The target was the bacterial HopJ type III effector protein.

Target sequence: MAQVLLAQLAAGEARFSDVLAFIEAAYTHTPTAFKNGLQHNAATENQGSAKVFSFAQLQGLDQAQTLSLFAEHYASVLATPDATDHQNIRQFMLNGWDGIEFDGTALTAK

Starting nanobody, numbered sequentially along the chain: QVQLVESGGGLVQAGGSLRLSCAASGFTFSDYNMAWFRRAPGKEREFVAAINWSGDRTFYTDSVKGRFTISRDHAKNTVSLQMNSLRPEDTAVYYCAAERVRSRIFLLVDLDYWGQGTRVTVSA

The two are predicted to dock like this:
Amino acid sequence: MAQVLLAQLAAGEARFSDVLAFIEAAYTHTPTAFKNGLQHNAATENQGSAKVFSFAQLQGLDQAQTLSLFAEHYASVLATPDATDHQNIRQFMLNGWDGIEFDGTALTAK
Amino acid sequence: QVQLVESGGGLVQAGGSLRLSCAASGFTFSDYNMAWFRRAPGKEREFVAAINWSGDRTFYTDSVKGRFTISRDHAKNTVSLQMNSLRPEDTAVYYCAAERVRSRIFLLVDLDYWGQGTRVTVSA
Repeated sequence: MAQVLLAQLAAGEARFSDVLAFIEAAYTHTPTAFKNGLQHNAATENQGSAKVFSFAQLQGLDQAQTLSLFAEHYASVLATPDATDHQNIRQFMLNGWDGIEFDGTALTAK
Repeated sequence: QVQLVESGGGLVQAGGSLRLSCAASGFTFSDYNMAWFRRAPGKEREFVAAINWSGDRTFYTDSVKGRFTISRDHAKNTVSLQMNSLRPEDTAVYYCAAERVRSRIFLLVDLDYWGQGTRVTVSA
């Protein structure tokens, strides 16, 4: 499942909205709170990131593969190492999977 | 009534070639991405190749890259799979499938239409 998406990202053919559309085609999302290193996300916050991290976890993706799912936003973070936006990407770059903790189940298979 | 009808399957020796064809009718062909899936004996159905609505983009599973070529013909409403350098592991029933364009990318999660399949047997 994930390899279809990852290959299209590597070819430069997918944006973040396409990643979300892919995940939403396969899963039903429930807004869920989660921690990511120093970033604490309420169930009403950053649910695009919740979808990405939950999907990547279910698919067994490593840190690099998971970061690629953020598409143009990951590229933006790499270009701006001193900025403070996109903290879920920046925290995951620092801590990887060790910093991720969900308060519930964000994605249920359709 | 939508129909996807595969043809071109058969028995071939390892290293040989086959060309599968899928005739599509009952829907607007240019609104759909097309794909081939296969089901080997005792295994789950797996993705093989896809081609987008315009024919500009293709995608292949790793085990067939460089050996298989997907193409589509808008005038004939057909999609084809040229299979070269066939291996016994390619033995399967091959299915044509259609995915309505909903995204700039292939989703291939829940295909809208499926053919009945054509059997390919590759002998050692």

All structures and binding effects described here came from computational prediction and were not measured.

The first mutant combined R57K in CDR2 with F106L in CDR3 and was predicted to strengthen binding. K57 kept the salt bridge to target E13 and packed against that residue, but lost the arginine's hydrogen bond to target Q8. L106 retained a backbone hydrogen bond to Q8 without the packing that the phenyl ring had supplied. Meanwhile, binder F59 exchanged its contact with target V4 for contacts with Q8 and E13. Neither change could be credited alone, and both were carried into the parent sequence, the best design so far.

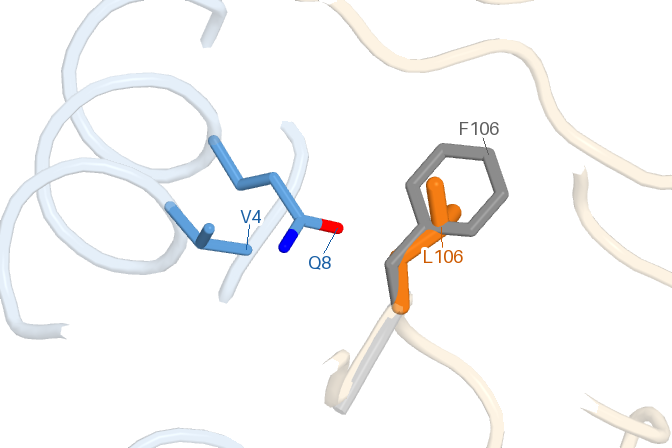
Binder change F106L near target V4 and Q8, with the old side chain in gray, the new one in orange and target residues in blue. In every panel, a dashed line is a polar contact in that particular model; the discussion ignores those that don't recur across predictions.

The CDR3 pair R104N and I105L came out far behind in the prediction. In the parent sequence, R104 formed a salt bridge with target D18 and a hydrogen bond to the E13 backbone, while I105 packed against target A14, D18 and F22. The mutant could not be placed reliably on the target. Losing the positive charge was a plausible cause, although the reshaped side chain at 105 may also have contributed.

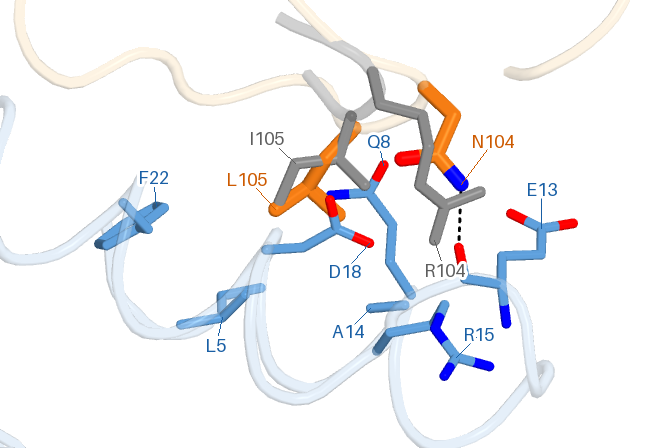
Changes R104N and I105L, with target E13, A14, D18 and F22.

With F59Y and L107I, the modelled interaction was essentially unchanged, and the parent sequence was retained. Y59 still touched target A7 and Q8 but lost the phenylalanine's contacts with A11 and E13, while I107 met target F22 as leucine had. Elsewhere, binder T61 gained a hydrogen bond to target Q3, and binder I105 reached target Q8, so gains may have offset losses.

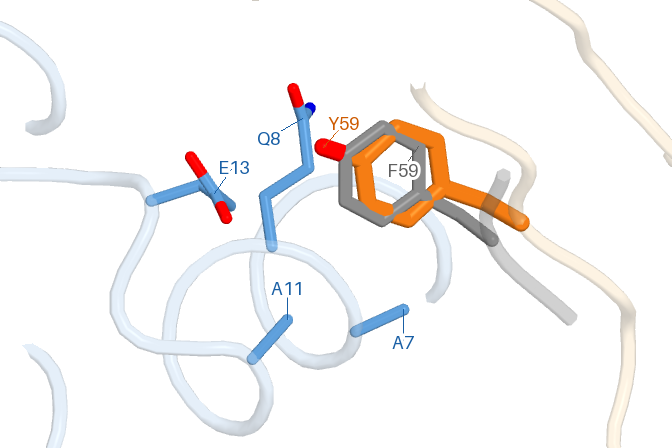
Change F59Y beside target A7, Q8, A11 and E13.

I105R was predicted to weaken binding sharply. The arginine formed a salt bridge with target D18 and a hydrogen bond to the E13 backbone, but gave up the contacts with A14 and F22 and lay near the positively charged target R15. The binder shifted, its R104 losing the salt bridge to D18 and its L106 the backbone bond to Q8. The new charge apparently took over an existing interaction at the expense of hydrophobic packing.

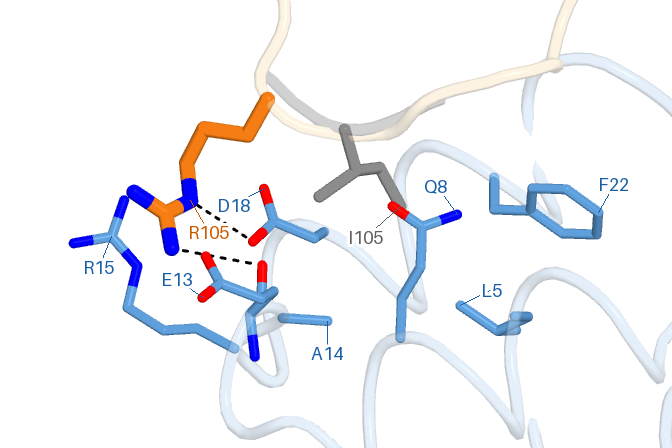
Change I105R among target E13, A14, R15, D18 and F22.

The modelled interaction became much weaker with L106Y and V109T. The parent's L106 had bonded to target Q8 through its backbone, and V109 had rested against target F22 and A26, but no dependable binding arrangement emerged for the mutant. A hydroxyl on that nonpolar helical surface or a bulky ring at 106 could have been responsible.

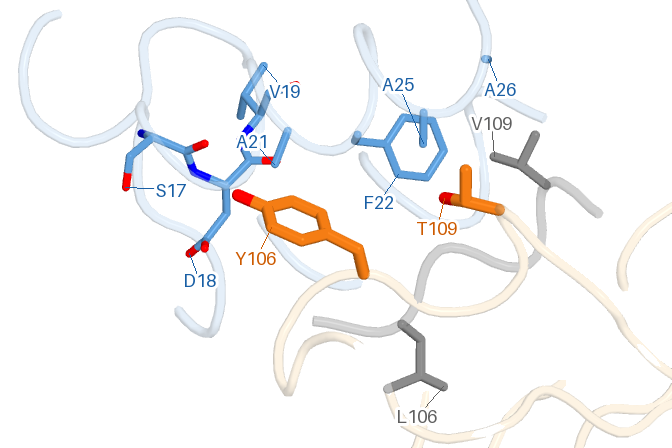
Changes L106Y and V109T, overlaid on the parent's pose, with target D18, A21, F22, A25 and A26.

L106I came out ahead in the prediction and became part of the parent sequence. Isoleucine made the same backbone hydrogen bond to target Q8 as leucine, so the contacts did not explain the gain. One possibility was that a side chain branched close to the backbone helped hold CDR3 in a suitable conformation.

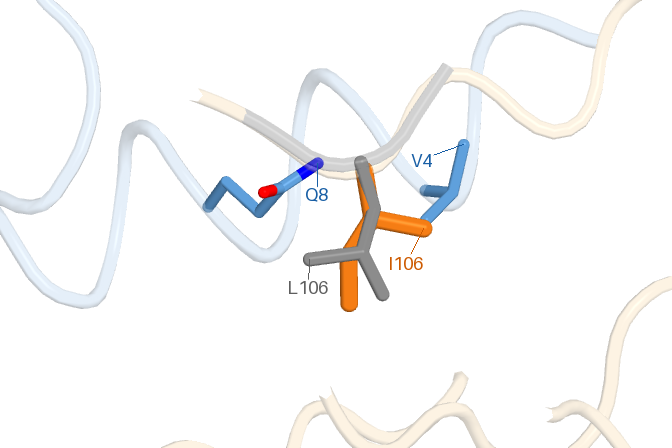
Change L106I next to target V4 and Q8.

F59S was predicted to weaken binding relative to this new parent. The phenyl ring had covered target A7, Q8, A11 and E13, whereas serine only grazed V4, A7 and Q8. Binder K57 also lost its salt bridge to E13, and binder I105 its contact with target F22. A new hydrogen bond from binder T61 to target Q3 did not appear to compensate, suggesting that the large ring both supplied packing and steadied other contacts.

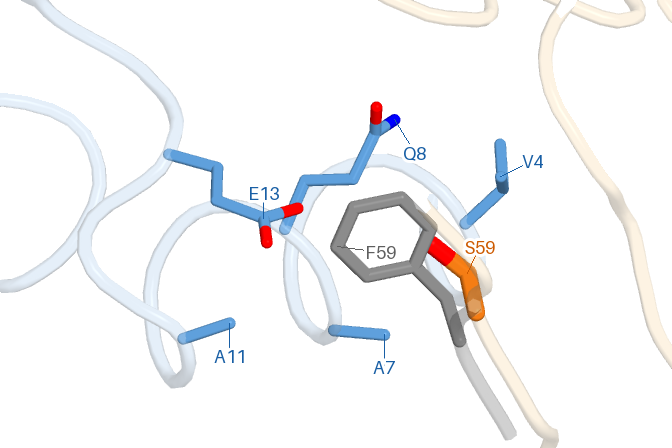
Change F59S with target V4, A7, Q8, A11 and E13.

The I105N mutant fell far behind in the prediction. Isoleucine had sat against target A14, D18 and F22, and with asparagine the binder's position became uncertain. Because the two side chains are similar in size, the likely problem was a polar amide facing the alanine methyl group and the phenyl ring.

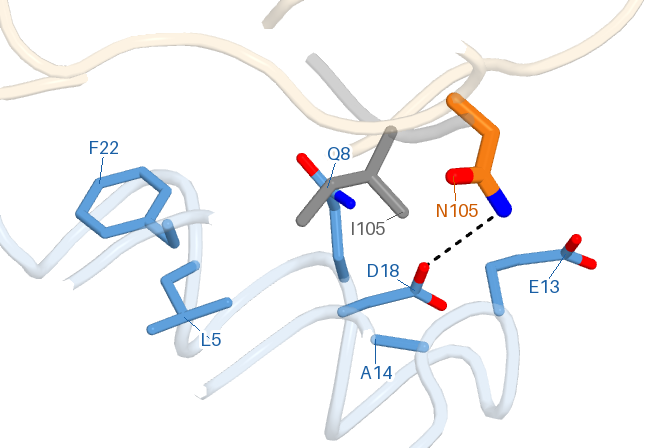
Change I105N near target A14, D18 and F22.

L107I, this time on its own, made the modelled interaction weaker. Isoleucine preserved the leucine's contact with target F22 and added one with A25, so the contacts offered no clear reason for the decline. Leucine's shape may simply have fitted this part of the helix better.

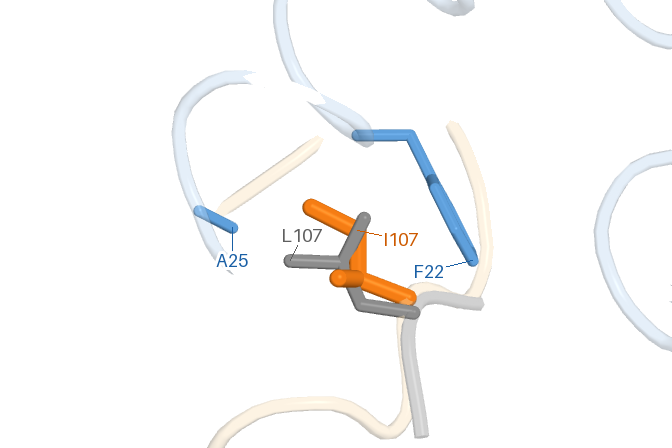
Change L107I beside target F22 and A25.

Together, I105L and L107Q were predicted to weaken binding. L105 kept target A14 and D18 and reached Q8, but no longer touched F22. Q107 still lay against F22, and binder I106 gained a contact with target V4, yet binder V109 lost its packing on target F22 and A25. Thinner hydrophobic coverage around F22 was a reasonable explanation, though it could not be assigned to either change.

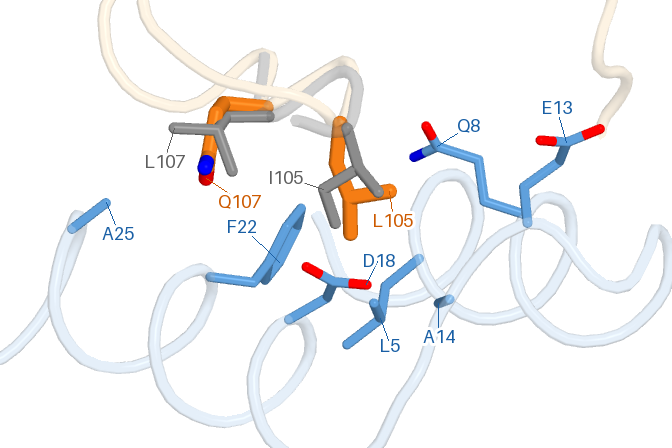
Changes I105L and L107Q, with target Q8, A14, D18, F22 and A25.

With I106Q, the modelled interaction got much weaker. The parent's I106 had made a backbone hydrogen bond to target Q8, which glutamine could in principle also form, but the mutant had no well-defined placement. The side chain therefore seemed to matter as well, perhaps because a branched, nonpolar group supported the shape of the loop.

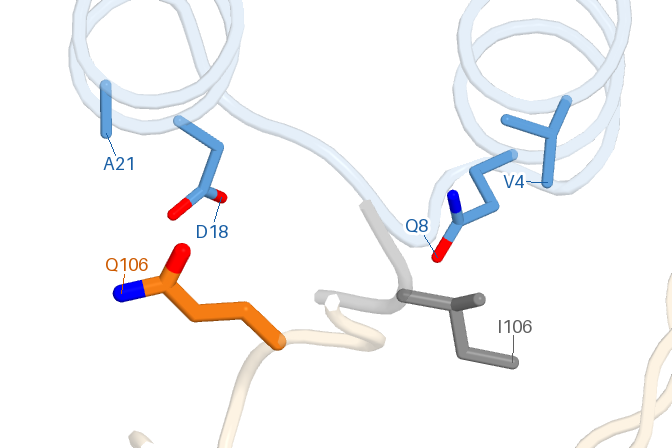
Change I106Q, overlaid on the parent's pose, with target V4, Q8, D18 and A21.

The mutant carrying N52S and I106L came out behind in the prediction. Position 52 in CDR2 made no consistent target contact as either asparagine or serine, and L106 kept the backbone bond to target Q8. The return to leucine undid an earlier gain and may have been enough to explain the result, leaving the effect of N52S unresolved.

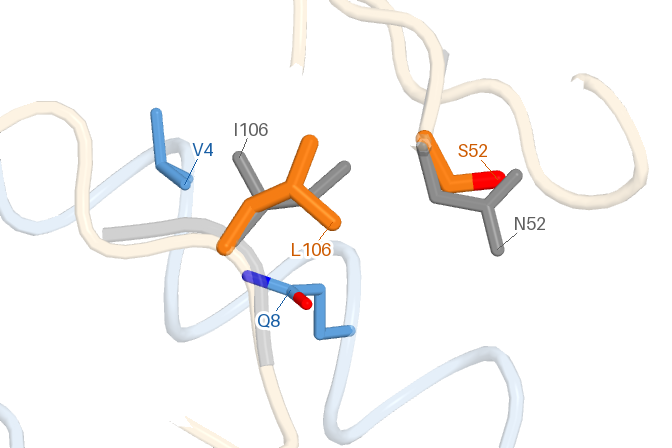
Changes N52S and I106L, shown with target V4 and Q8.

Pairing R104S with I106F was predicted to weaken binding greatly. S104 only brushed target E13 and D18, where arginine had made a hydrogen bond and a salt bridge, although binder S103 gained a hydrogen bond to D18. F106 kept the backbone bond to target Q8 and added packing there. Binder F59 moved its contact from Q8 to target V4, and framework residue F47 lost target Q3 and V4. The cost thus seemed to extend beyond the missing charge.

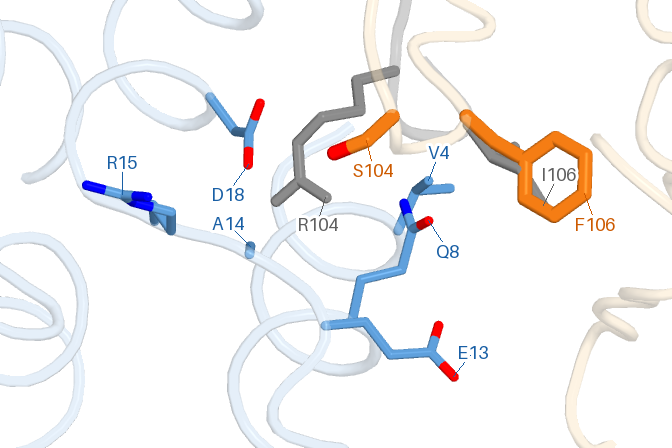
Changes R104S and I106F among target V4, Q8, E13 and D18.

R104S alone also came out behind in the prediction, though by less. Serine hydrogen-bonded to target D18, and binder I106 gained a contact with target V4, but the salt bridge and the bond to the E13 backbone were gone. Those interactions apparently outweighed any repulsion between the arginine and target R15. The comparison also implied that I106F had added to the loss in the preceding mutant.

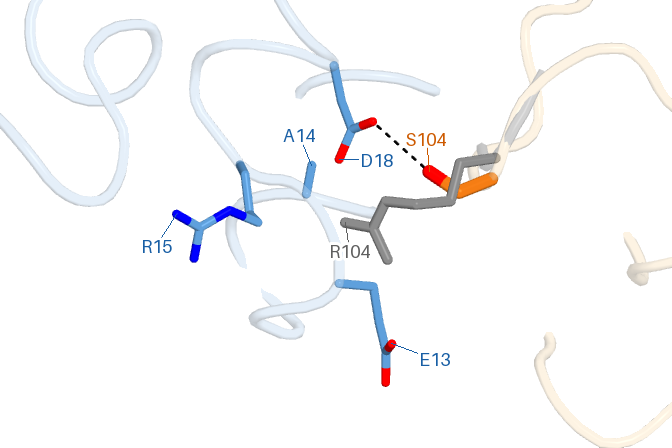
Change R104S near target E13, A14, R15 and D18.

I105F made the modelled interaction far weaker. The ring kept the isoleucine's contacts with target A14, D18 and F22 and extended to L5 and Q8, so lost contacts were not the explanation. The site probably favored a compact aliphatic shape, with a rigid ring touching more of the target but fitting it less well.

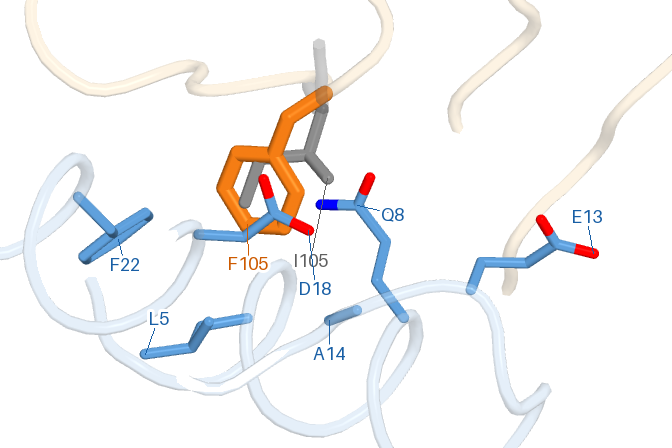
Change I105F with target L5, Q8, A14, D18 and F22.

The combination of R104Y and L108I finished far behind in the prediction. In the parent sequence, R104 had engaged target E13 and D18, and L108 had packed against target V4, but the mutant gave no trustworthy complex. Tyrosine could not have replaced the salt bridge, which probably contributed, while the role of L108I remained unknown.

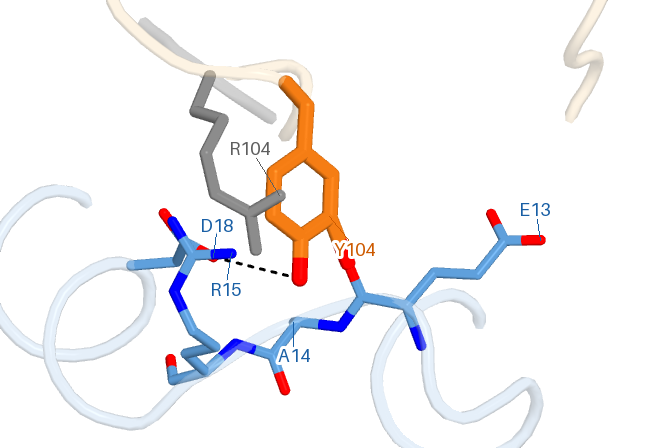
Change R104Y beside target E13, A14, R15 and D18.

R104L with I105V was predicted to weaken binding severely, and the binder's orientation could not be established. Leucine removed the charge that had paired with target D18, while valine shortened the side chain that had spanned target A14, D18 and F22. Disturbing both adjacent positions may have left this stretch of CDR3 poorly anchored.

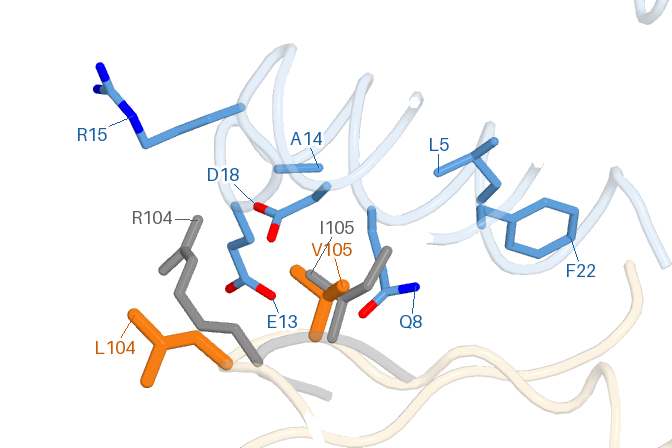
Changes R104L and I105V, with target E13, A14, D18 and F22.

The modelled interaction got much weaker with F59Y and L108W. Y59 retained the contacts with target A7, Q8, A11 and E13, W108 met target V4 as leucine had, and binder F47 gained a backbone hydrogen bond to target Q3. These contacts did not account for the loss. Because F59Y had appeared earlier in a neutral pair, the bulky tryptophan was the likelier cause, although it was not tested alone.

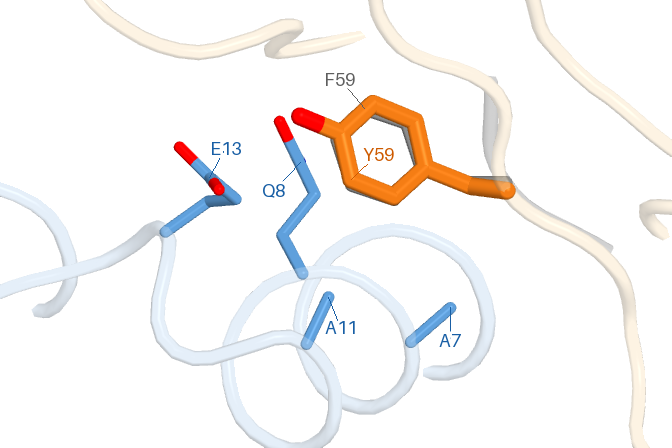
Change F59Y against target A7, Q8, A11 and E13.

The best design overall carried R57K and F106I, the latter reached by way of leucine. It came out far ahead of the starting nanobody in the prediction, and its interface was modelled with confidence.

Final sequence: QVQLVESGGGLVQAGGSLRLSCAASGFTFSDYNMAWFRRAPGKEREFVAAINWSGDKTFYTDSVKGRFTISRDHAKNTVSLQMNSLRPEDTAVYYCAAERVRSRIILLVDLDYWGQGTRVTVSA

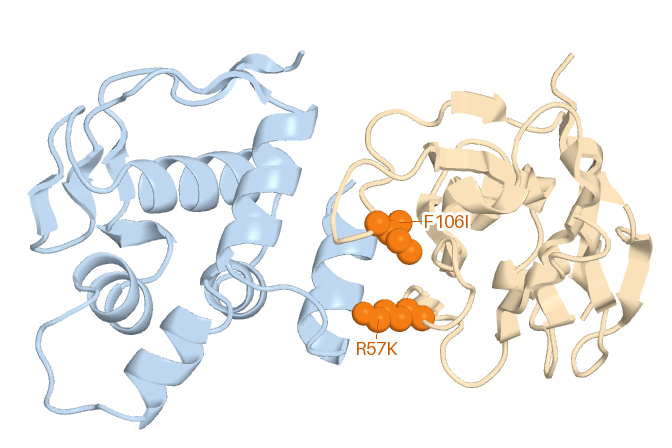
The whole final complex, with the target in pale blue, the binder in pale orange and the side chains changed by R57K and F106I as orange spheres.

Overall, the predictions favored a binder that covered the target's helical surface with closely fitting nonpolar side chains and met its acidic residues with positive charges. In CDR3, this meant arginine at 104 for target D18 and the E13 backbone, isoleucine at 105 against target A14, D18 and F22, and isoleucine at 106, whose backbone bonded to target Q8. Binder L107 and V109 covered the patch around target F22, while binder L108 and F47 met target V4. In CDR2, the favored design had an aromatic ring at 59 across target A7, Q8, A11 and E13, and a lysine at 57 paired with E13.

The predictions disfavored removing the charge at 104, shrinking 59 to serine, placing polar, charged or aromatic residues at 105, and placing polar or aromatic residues at 106. Polar groups at 107 or 109 and tryptophan at 108 also appeared unfavorable, but only in paired changes. Even exchanging leucine for isoleucine helped at 106 and hurt at 107, so side-chain shape seemed a better guide to predicted binding than added contacts.